The binder covers a largely helical surface of its target, an ETS domain-containing protein from Euteleostomi. Aromatic and small nonpolar side chains lie there among lysines and arginines, with loops completing the site. The starting design is a 63-residue minibinder that meets this surface mainly through its first two helices.

Target sequence: MMGGRALAGGVYGDPKFEDLQELPSSTAQCPLAAPRGTHLWEFIRDILIHPELNEGLMKWEDRREGVFKFLRSEAVAQLWGQKKKNSSMTYEKLSRAMRYYYKREILERVDGRRLVYKFGKNSSGWKEEEVLNRNKEL

Starting binder sequence: PPSSRIEDLLDEIIFLIVFIADEMEKKGESLSIIEDLEKEFEEIQDDEEEMKKFIKKLKKILQ

Predicted complex (target, then binder):
Amino acid sequence: MMGGRALAGGVYGDPKFEDLQELPSSTAQCPLAAPRGTHLWEFIRDILIHPELNEGLMKWEDRREGVFKFLRSEAVAQLWGQKKKNSSMTYEKLSRAMRYYYKREILERVDGRRLVYKFGKNSSGWKEEEVLNRNKEL
Amino acid sequence: PPSSRIEDLLDEIIFLIVFIADEMEKKGESLSIIEDLEKEFEEIQDDEEEMKKFIKKLKKILQ
Repeated sequence: MMGGRALAGGVYGDPKFEDLQELPSSTAQCPLAAPRGTHLWEFIRDILIHPELNEGLMKWEDRREGVFKFLRSEAVAQLWGQKKKNSSMTYEKLSRAMRYYYKREILERVDGRRLVYKFGKNSSGWKEEEVLNRNKEL
Repeated sequence: PPSSRIEDLLDEIIFLIVFIADEMEKKGESLSIIEDLEKEFEEIQDDEEEMKKFIKKLKKILQ
């Protein structure tokens, strides 16, 4: 976060988004370099499939169908903000961002339940068989 | 991985629009620009070069 910035574009005018192009080359040496968590939906997924990272942040509501719930929603937003060097991240902004995933079918709507989301058909890596298969390749 | 490049651009676009919307709401300005931006975003359809152009446009709006 460029905390001293005057304000116009201060939350985003940060080159941190473009720095992502440099990171992949430094991590290419590890077969398990997958959970780098550069995308919001992957960040959420990685918390859910790695219980050692999930200190009551989120839980599965329906593991088979990919339905999950935020338990500590502002803490998740803060962690995401730290990762993207954006100290002004809130759950309100994060939830607004997640709504754009519906058109991309990365998430599906879950009717009438706040804090509850469902992985869609264009997401990956969260199904038990996918997690198991990745572990077998170790 | 190549898909991670596209996803990076999508995340950047999404959050830029979210912050623009937040600024418009704070100022009490029309939401019509957000609707126009969302329509433009839909039309891009994972075209990396168009996404990069769109990101530059969004950054100018936030200035």

All structures and binding outcomes here are computed predictions, not measurements. Each trial mutates the incumbent, the best binder so far, and is judged against it.

## Trial 1: Positions 11, 19 and 42

The variant combining Asp11 to Gly, Phe19 to Tyr and Glu42 to Trp suffers a large loss of predicted affinity. In the incumbent, Asp11 hydrogen-bonds to target Tyr101, Phe19 rests against target Asn86 and Met89, and Glu42 forms a salt bridge with target Lys103. The variant cannot be placed reliably, and no single mutation can be blamed.

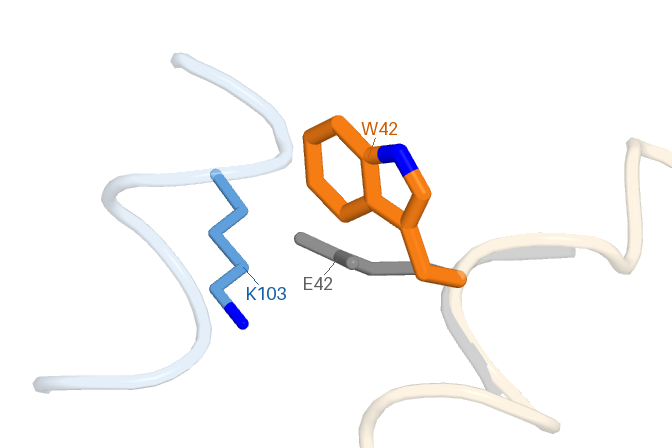
Glu42 to Trp near target Lys103, with the variant laid onto the incumbent's pose (old side chain gray, new orange, target residues blue). The close-ups each come from a single predicted structure, whose polar contacts are dashed; only those that persist from model to model count as bonds in the text.

## Trial 2: Positions 1, 11 and 63

Taken together, Pro1 to Trp, Asp11 to Asn and Gln63 to Leu give a variant predicted to bind more weakly. Its placement is uncertain. Only Asp11 previously had steady target contacts, so losing its charge is a plausible, unproven cause.

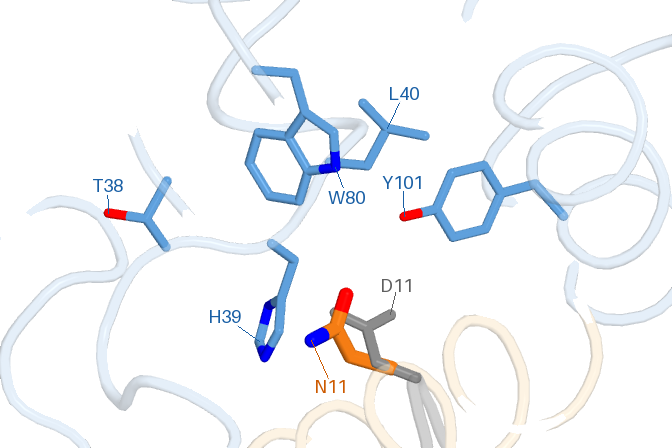
Asp11 to Asn among target His39, Leu40, Trp80 and Tyr101.

## Trial 3: Position 17

Ile17 to Leu, in the binder's first helix, strengthens predicted binding. Isoleucine only grazes target Tyr100, whereas leucine settles against it. Moving the branch one carbon outward probably brings more nonpolar surface to the ring. Leu17 is carried forward.

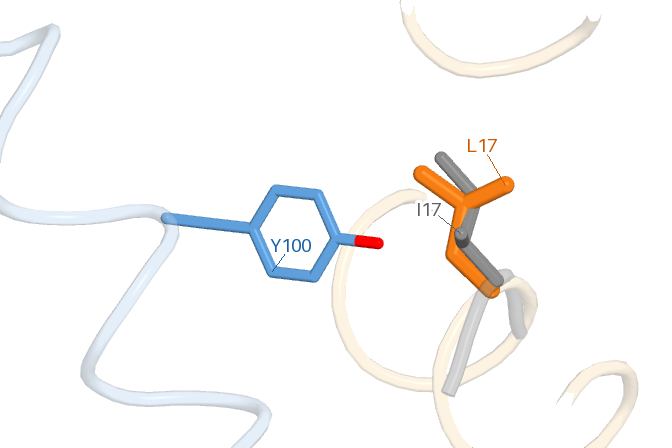
Ile17 to Leu beside target Tyr100.

## Trial 4: Position 14

With Ile14 to Leu, the binder is expected to grip the target far worse. Ile14 nestles against target Ala97, Tyr100 and Tyr101, and the variant finds no dependable pose. The substitution that helps at position 17 thus fails here, presumably because this more enclosed site depends on isoleucine's shape.

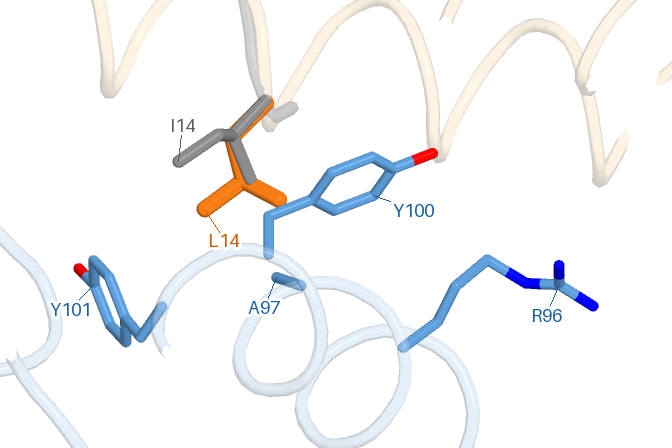
Ile14 to Leu near target Ala97, Tyr100 and Tyr101, with the variant laid onto the incumbent's pose.

## Trial 5: Positions 19, 25 and 38

Phe19 to Asn, Glu25 to Gln and Glu38 to Tyr amount to a heavy loss for predicted binding. Beforehand, Phe19 contacts target Asn86, Met89 and Lys93, Glu25 pairs with target Arg96, and Glu38 hydrogen-bonds to target Tyr100. No reliable complex emerges. Removing a nonpolar contact and two acids facing a basic surface could each contribute.

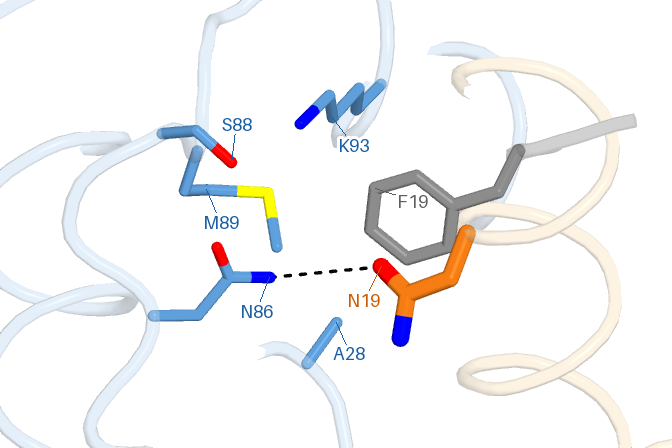
Phe19 to Asn near target Asn86, Met89 and Lys93.

## Trial 6: Positions 8, 19 and 38

The variant with Asp8 to Gln, Phe19 to Lys and Glu38 to Leu falls far short of the incumbent in modelled binding. It adopts a different pose, in which Gln8 lacks aspartate's hydrogen bonds to target His39 and Lys19 has no lasting partner. Leu38 still touches target Tyr100, but its side chain cannot hydrogen-bond. The three effects cannot be separated.

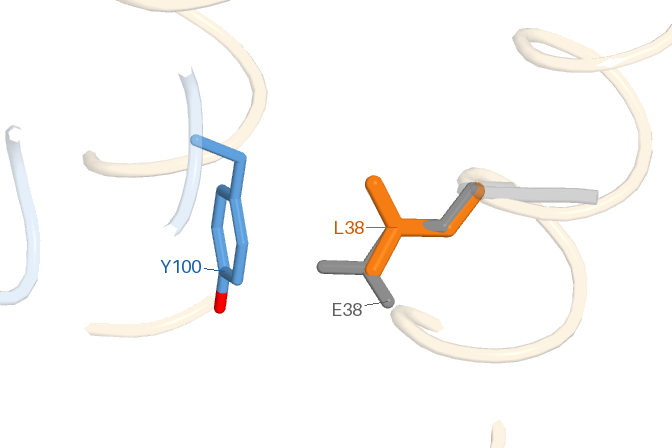
Glu38 to Leu beside target Tyr100, with the old binder laid onto the new pose.

## Trial 7: Position 21

The Ala21 to Leu variant loses predicted affinity. Both side chains lie against target Arg96, and binder Asp11 even gains a salt bridge to target Lys84, so the contacts do not explain the loss.

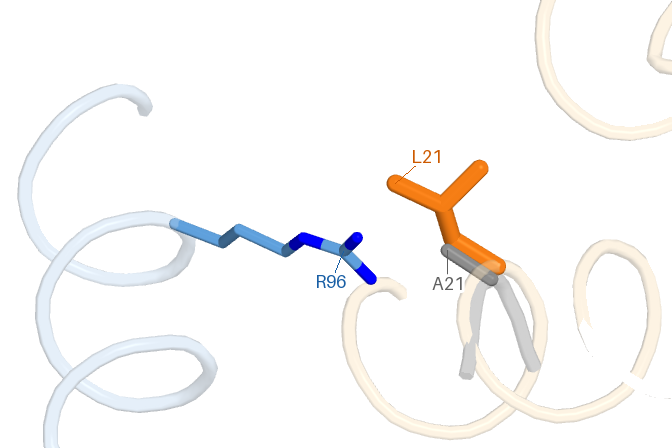
Ala21 to Leu beside target Arg96.

## Trial 8: Position 7

All told, the Glu7 to Met variant is predicted to bind more strongly. Glu7 touches target His39 but lies near the like charge of target Glu42. Methionine contacts target His39, Trp41 and Ile106, and in the shifted pose binder Asp11 regains its hydrogen bond to target Tyr101. Trading repulsion for nonpolar packing likely explains the gain. Met7 joins the incumbent.

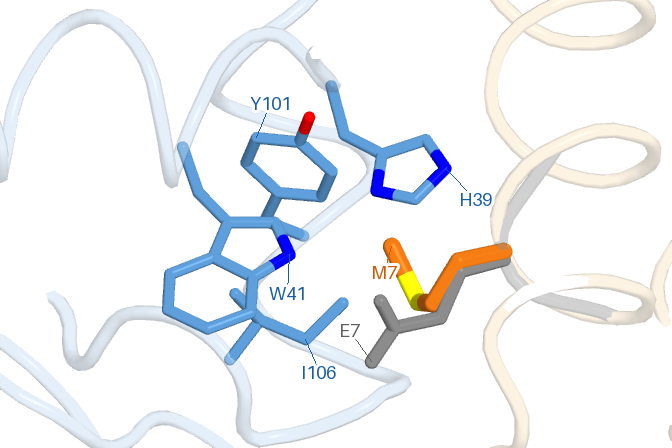
Glu7 to Met near target His39, Trp41 and Ile106, with the old binder laid onto the new pose.

## Trial 9: Positions 2, 14 and 15

Pro2 to Leu, Ile14 to Leu and Phe15 to Ile greatly weaken predicted binding. Pro2 merely brushes target Asn122, whereas Phe15 sits among target Leu40, Trp80, Met89 and Ala97. The variant has no trustworthy pose. Since Ile14 to Leu is very damaging alone, the cost of replacing Phe15 remains unknown.

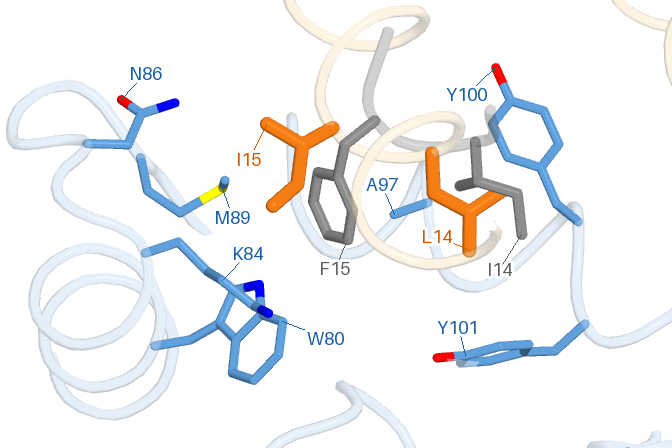
Phe15 to Ile and Ile14 to Leu near target Trp80, Met89, Ala97, Tyr100 and Tyr101.

## Trial 10: Position 22

With Asp22 to Glu, the binder's modelled grip worsens. Either acid lies against target Lys93 and forms a salt bridge with it, so these contacts offer no explanation. The pose shifts, perhaps to accommodate the extra methylene.

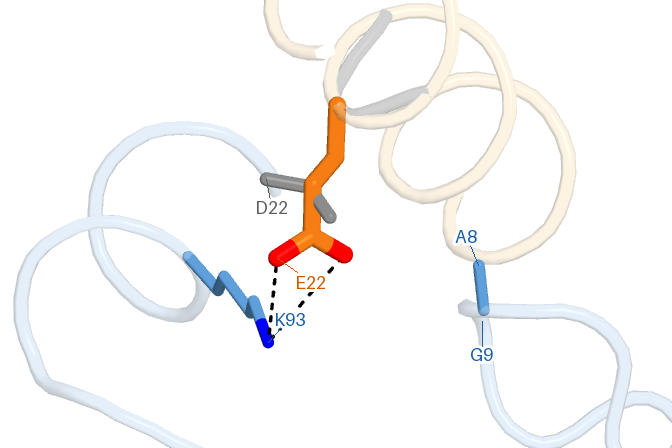
Asp22 to Glu near target Lys93, with the old binder laid onto the new pose.

## Trial 11: Positions 38 and 46

Glu38 to Ile with Asp46 to Asn is a major setback for predicted binding. In the incumbent, Glu38 hydrogen-bonds to target Tyr100, and Asp46, in a loop, pairs with target Arg104. The variant lacks both charges and cannot be positioned with confidence; either mutation could be responsible.

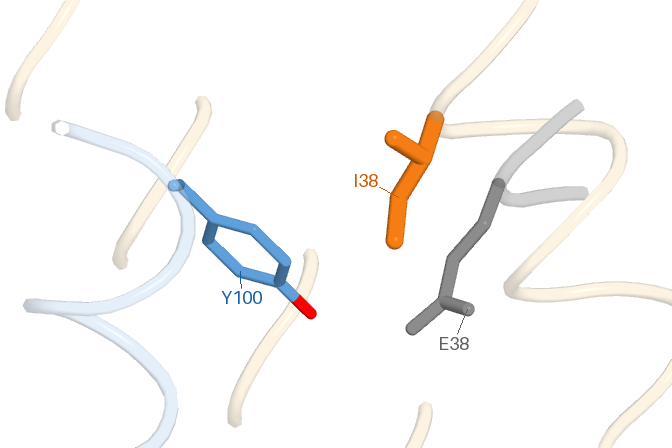
Glu38 to Ile beside target Tyr100.

## Trial 12: Positions 4, 11 and 34

The variant with Ser4 to Arg, Asp11 to Glu and Ile34 to Leu far outperforms the incumbent in predicted binding. Where Ser4 scarcely reaches target His39, Arg4 hydrogen-bonds to it and to the backbone of target Gly37, and forms a salt bridge with target Glu42. Glu11 preserves aspartate's hydrogen bonds to target Tyr101 and the target's Leu40 backbone, while Leu34 stays marginal.

As the pose shifts, binder Glu38 gains a salt bridge to target Arg96, and binder Phe41 and Ile44 gain backbone hydrogen bonds to target Arg104. Some contacts with target His39 and Met89 lapse. Arg4 is the likeliest contributor, although no variant isolates it. All three mutations are carried forward.

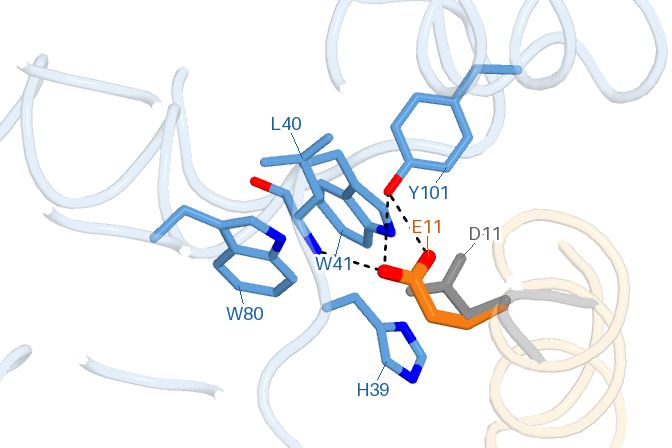
Asp11 to Glu near target His39, Leu40 and Tyr101, with the old binder laid onto the new pose.

## Trial 13: Position 33

The Ile33 to Leu variant keeps about the same predicted affinity. Neither side chain at this second-helix position steadily engages the target, and the incumbent stands.

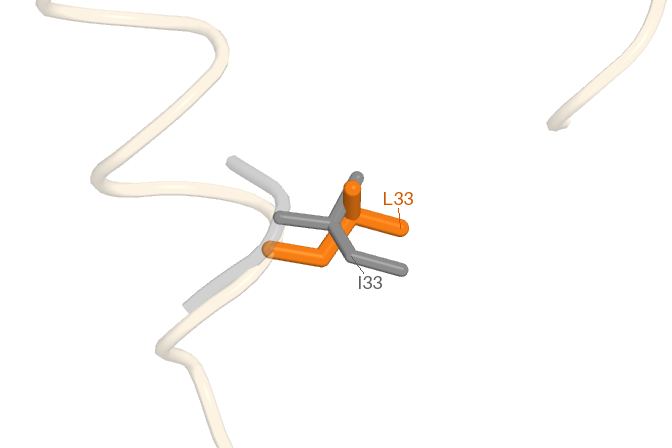
Ile33 to Leu, with no target residue close enough to draw.

## Trial 14: Position 38

Overall, the Glu38 to Met variant is predicted to bind more weakly. Methionine lies against target Tyr100 and Lys103 but forfeits the hydrogen bond to that tyrosine and the salt bridge to target Arg96. Binder Glu25 pairs with that arginine in the shifted pose, apparently without compensating. The carboxylate seems to matter, consistent with the losses in combinations placing Tyr, Leu or Ile here.

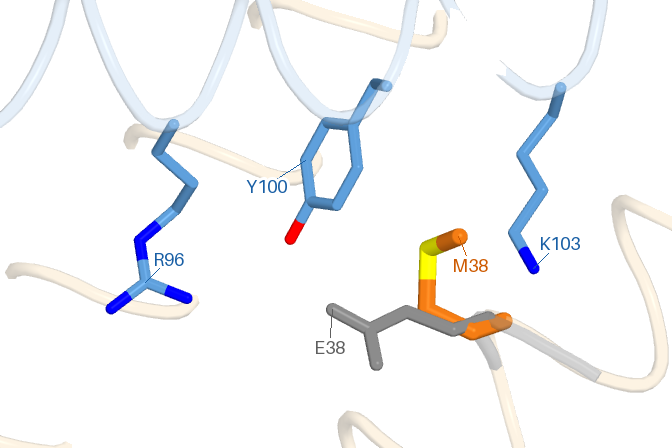
Glu38 to Met among target Arg96, Tyr100 and Lys103.

## Trial 15: Position 46

Asp46 to Pro, in a binder loop, leaves predicted binding essentially unchanged. The salt bridge to target Arg104 disappears, while a shift brings binder Phe41 against target Tyr100. That bridge appears dispensable or readily offset. The incumbent keeps Asp46.

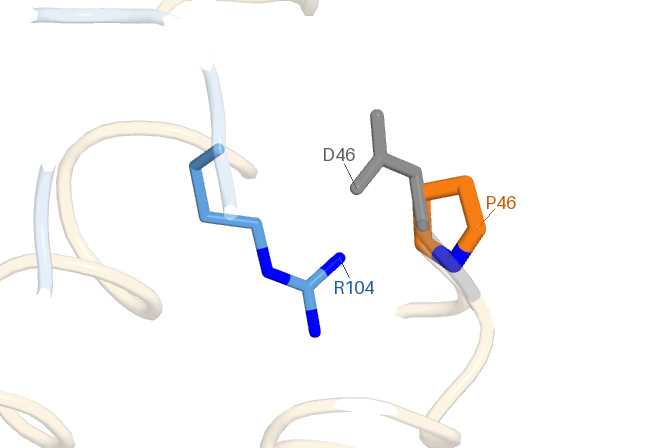
Asp46 to Pro near target Arg104.

## Trial 16: Positions 10 and 42

With Leu10 to Gln and Glu42 to Asp, the binder is predicted to grip the target better. Gln10 rests on target Arg104 as leucine does, while Asp42 keeps the salt bridge to target Lys103 and adds another to that arginine. The pose shifts, and binder Ile44 and Asp46 lose their bonds to target Arg104. The shorter acid may sit better between the basic residues, but the credit cannot be divided. Both mutations are retained.

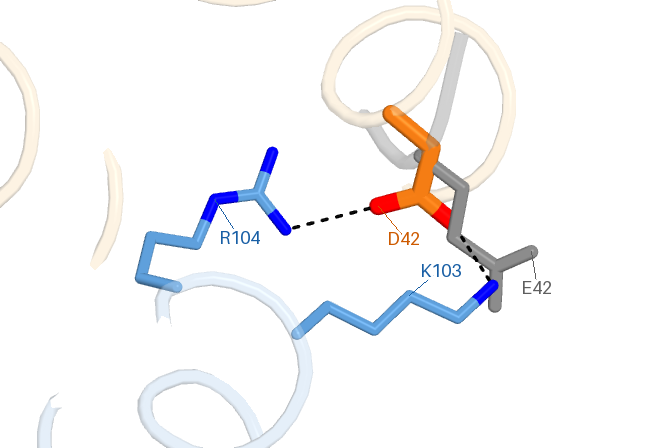
Glu42 to Asp beside target Lys103 and Arg104.

## The resulting design

The best design carries Ser4 to Arg, Glu7 to Met, Leu10 to Gln, Asp11 to Glu, Ile17 to Leu, Ile34 to Leu and Glu42 to Asp. Its interface is modelled with confidence, and its predicted binding far exceeds that of the starting design.

Final binder sequence: PPSRRIMDLQEEIIFLLVFIADEMEKKGESLSILEDLEKEFDEIQDDEEEMKKFIKKLKKILQ

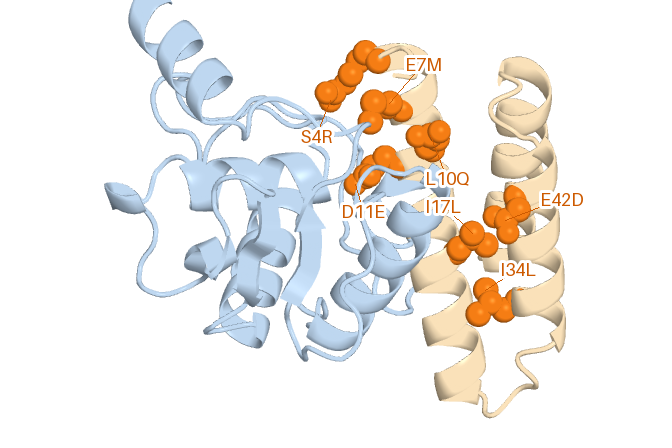
The whole final complex, with the target pale blue, the binder pale orange and side chains that differ from the start as orange spheres.

The predictions favor a binder whose first helix presents a closely fitted nonpolar face. Ile14, Leu17 and Val18 cover the target's Ala97 and Tyr100 region, Phe15 meets target Leu40 and Trp80, Phe19 meets target Met89, and Met7 reaches target Trp41 and Ile106. Single mutations support the choices at positions 7, 14 and 17; the others rest on contacts or combined mutations.

Around this face, they favor complementary polar groups: Arg4 near target Glu42, an acid at position 11 for target Tyr101 and the target's Leu40 backbone, Asp22 for target Lys93, Glu38 for target Arg96 and Tyr100, and Asp42 for target Lys103 and Arg104. They disfavor glutamate at binder position 7, leucine at 14 or 21, a longer acid at 22, and giving up the carboxylate at 38.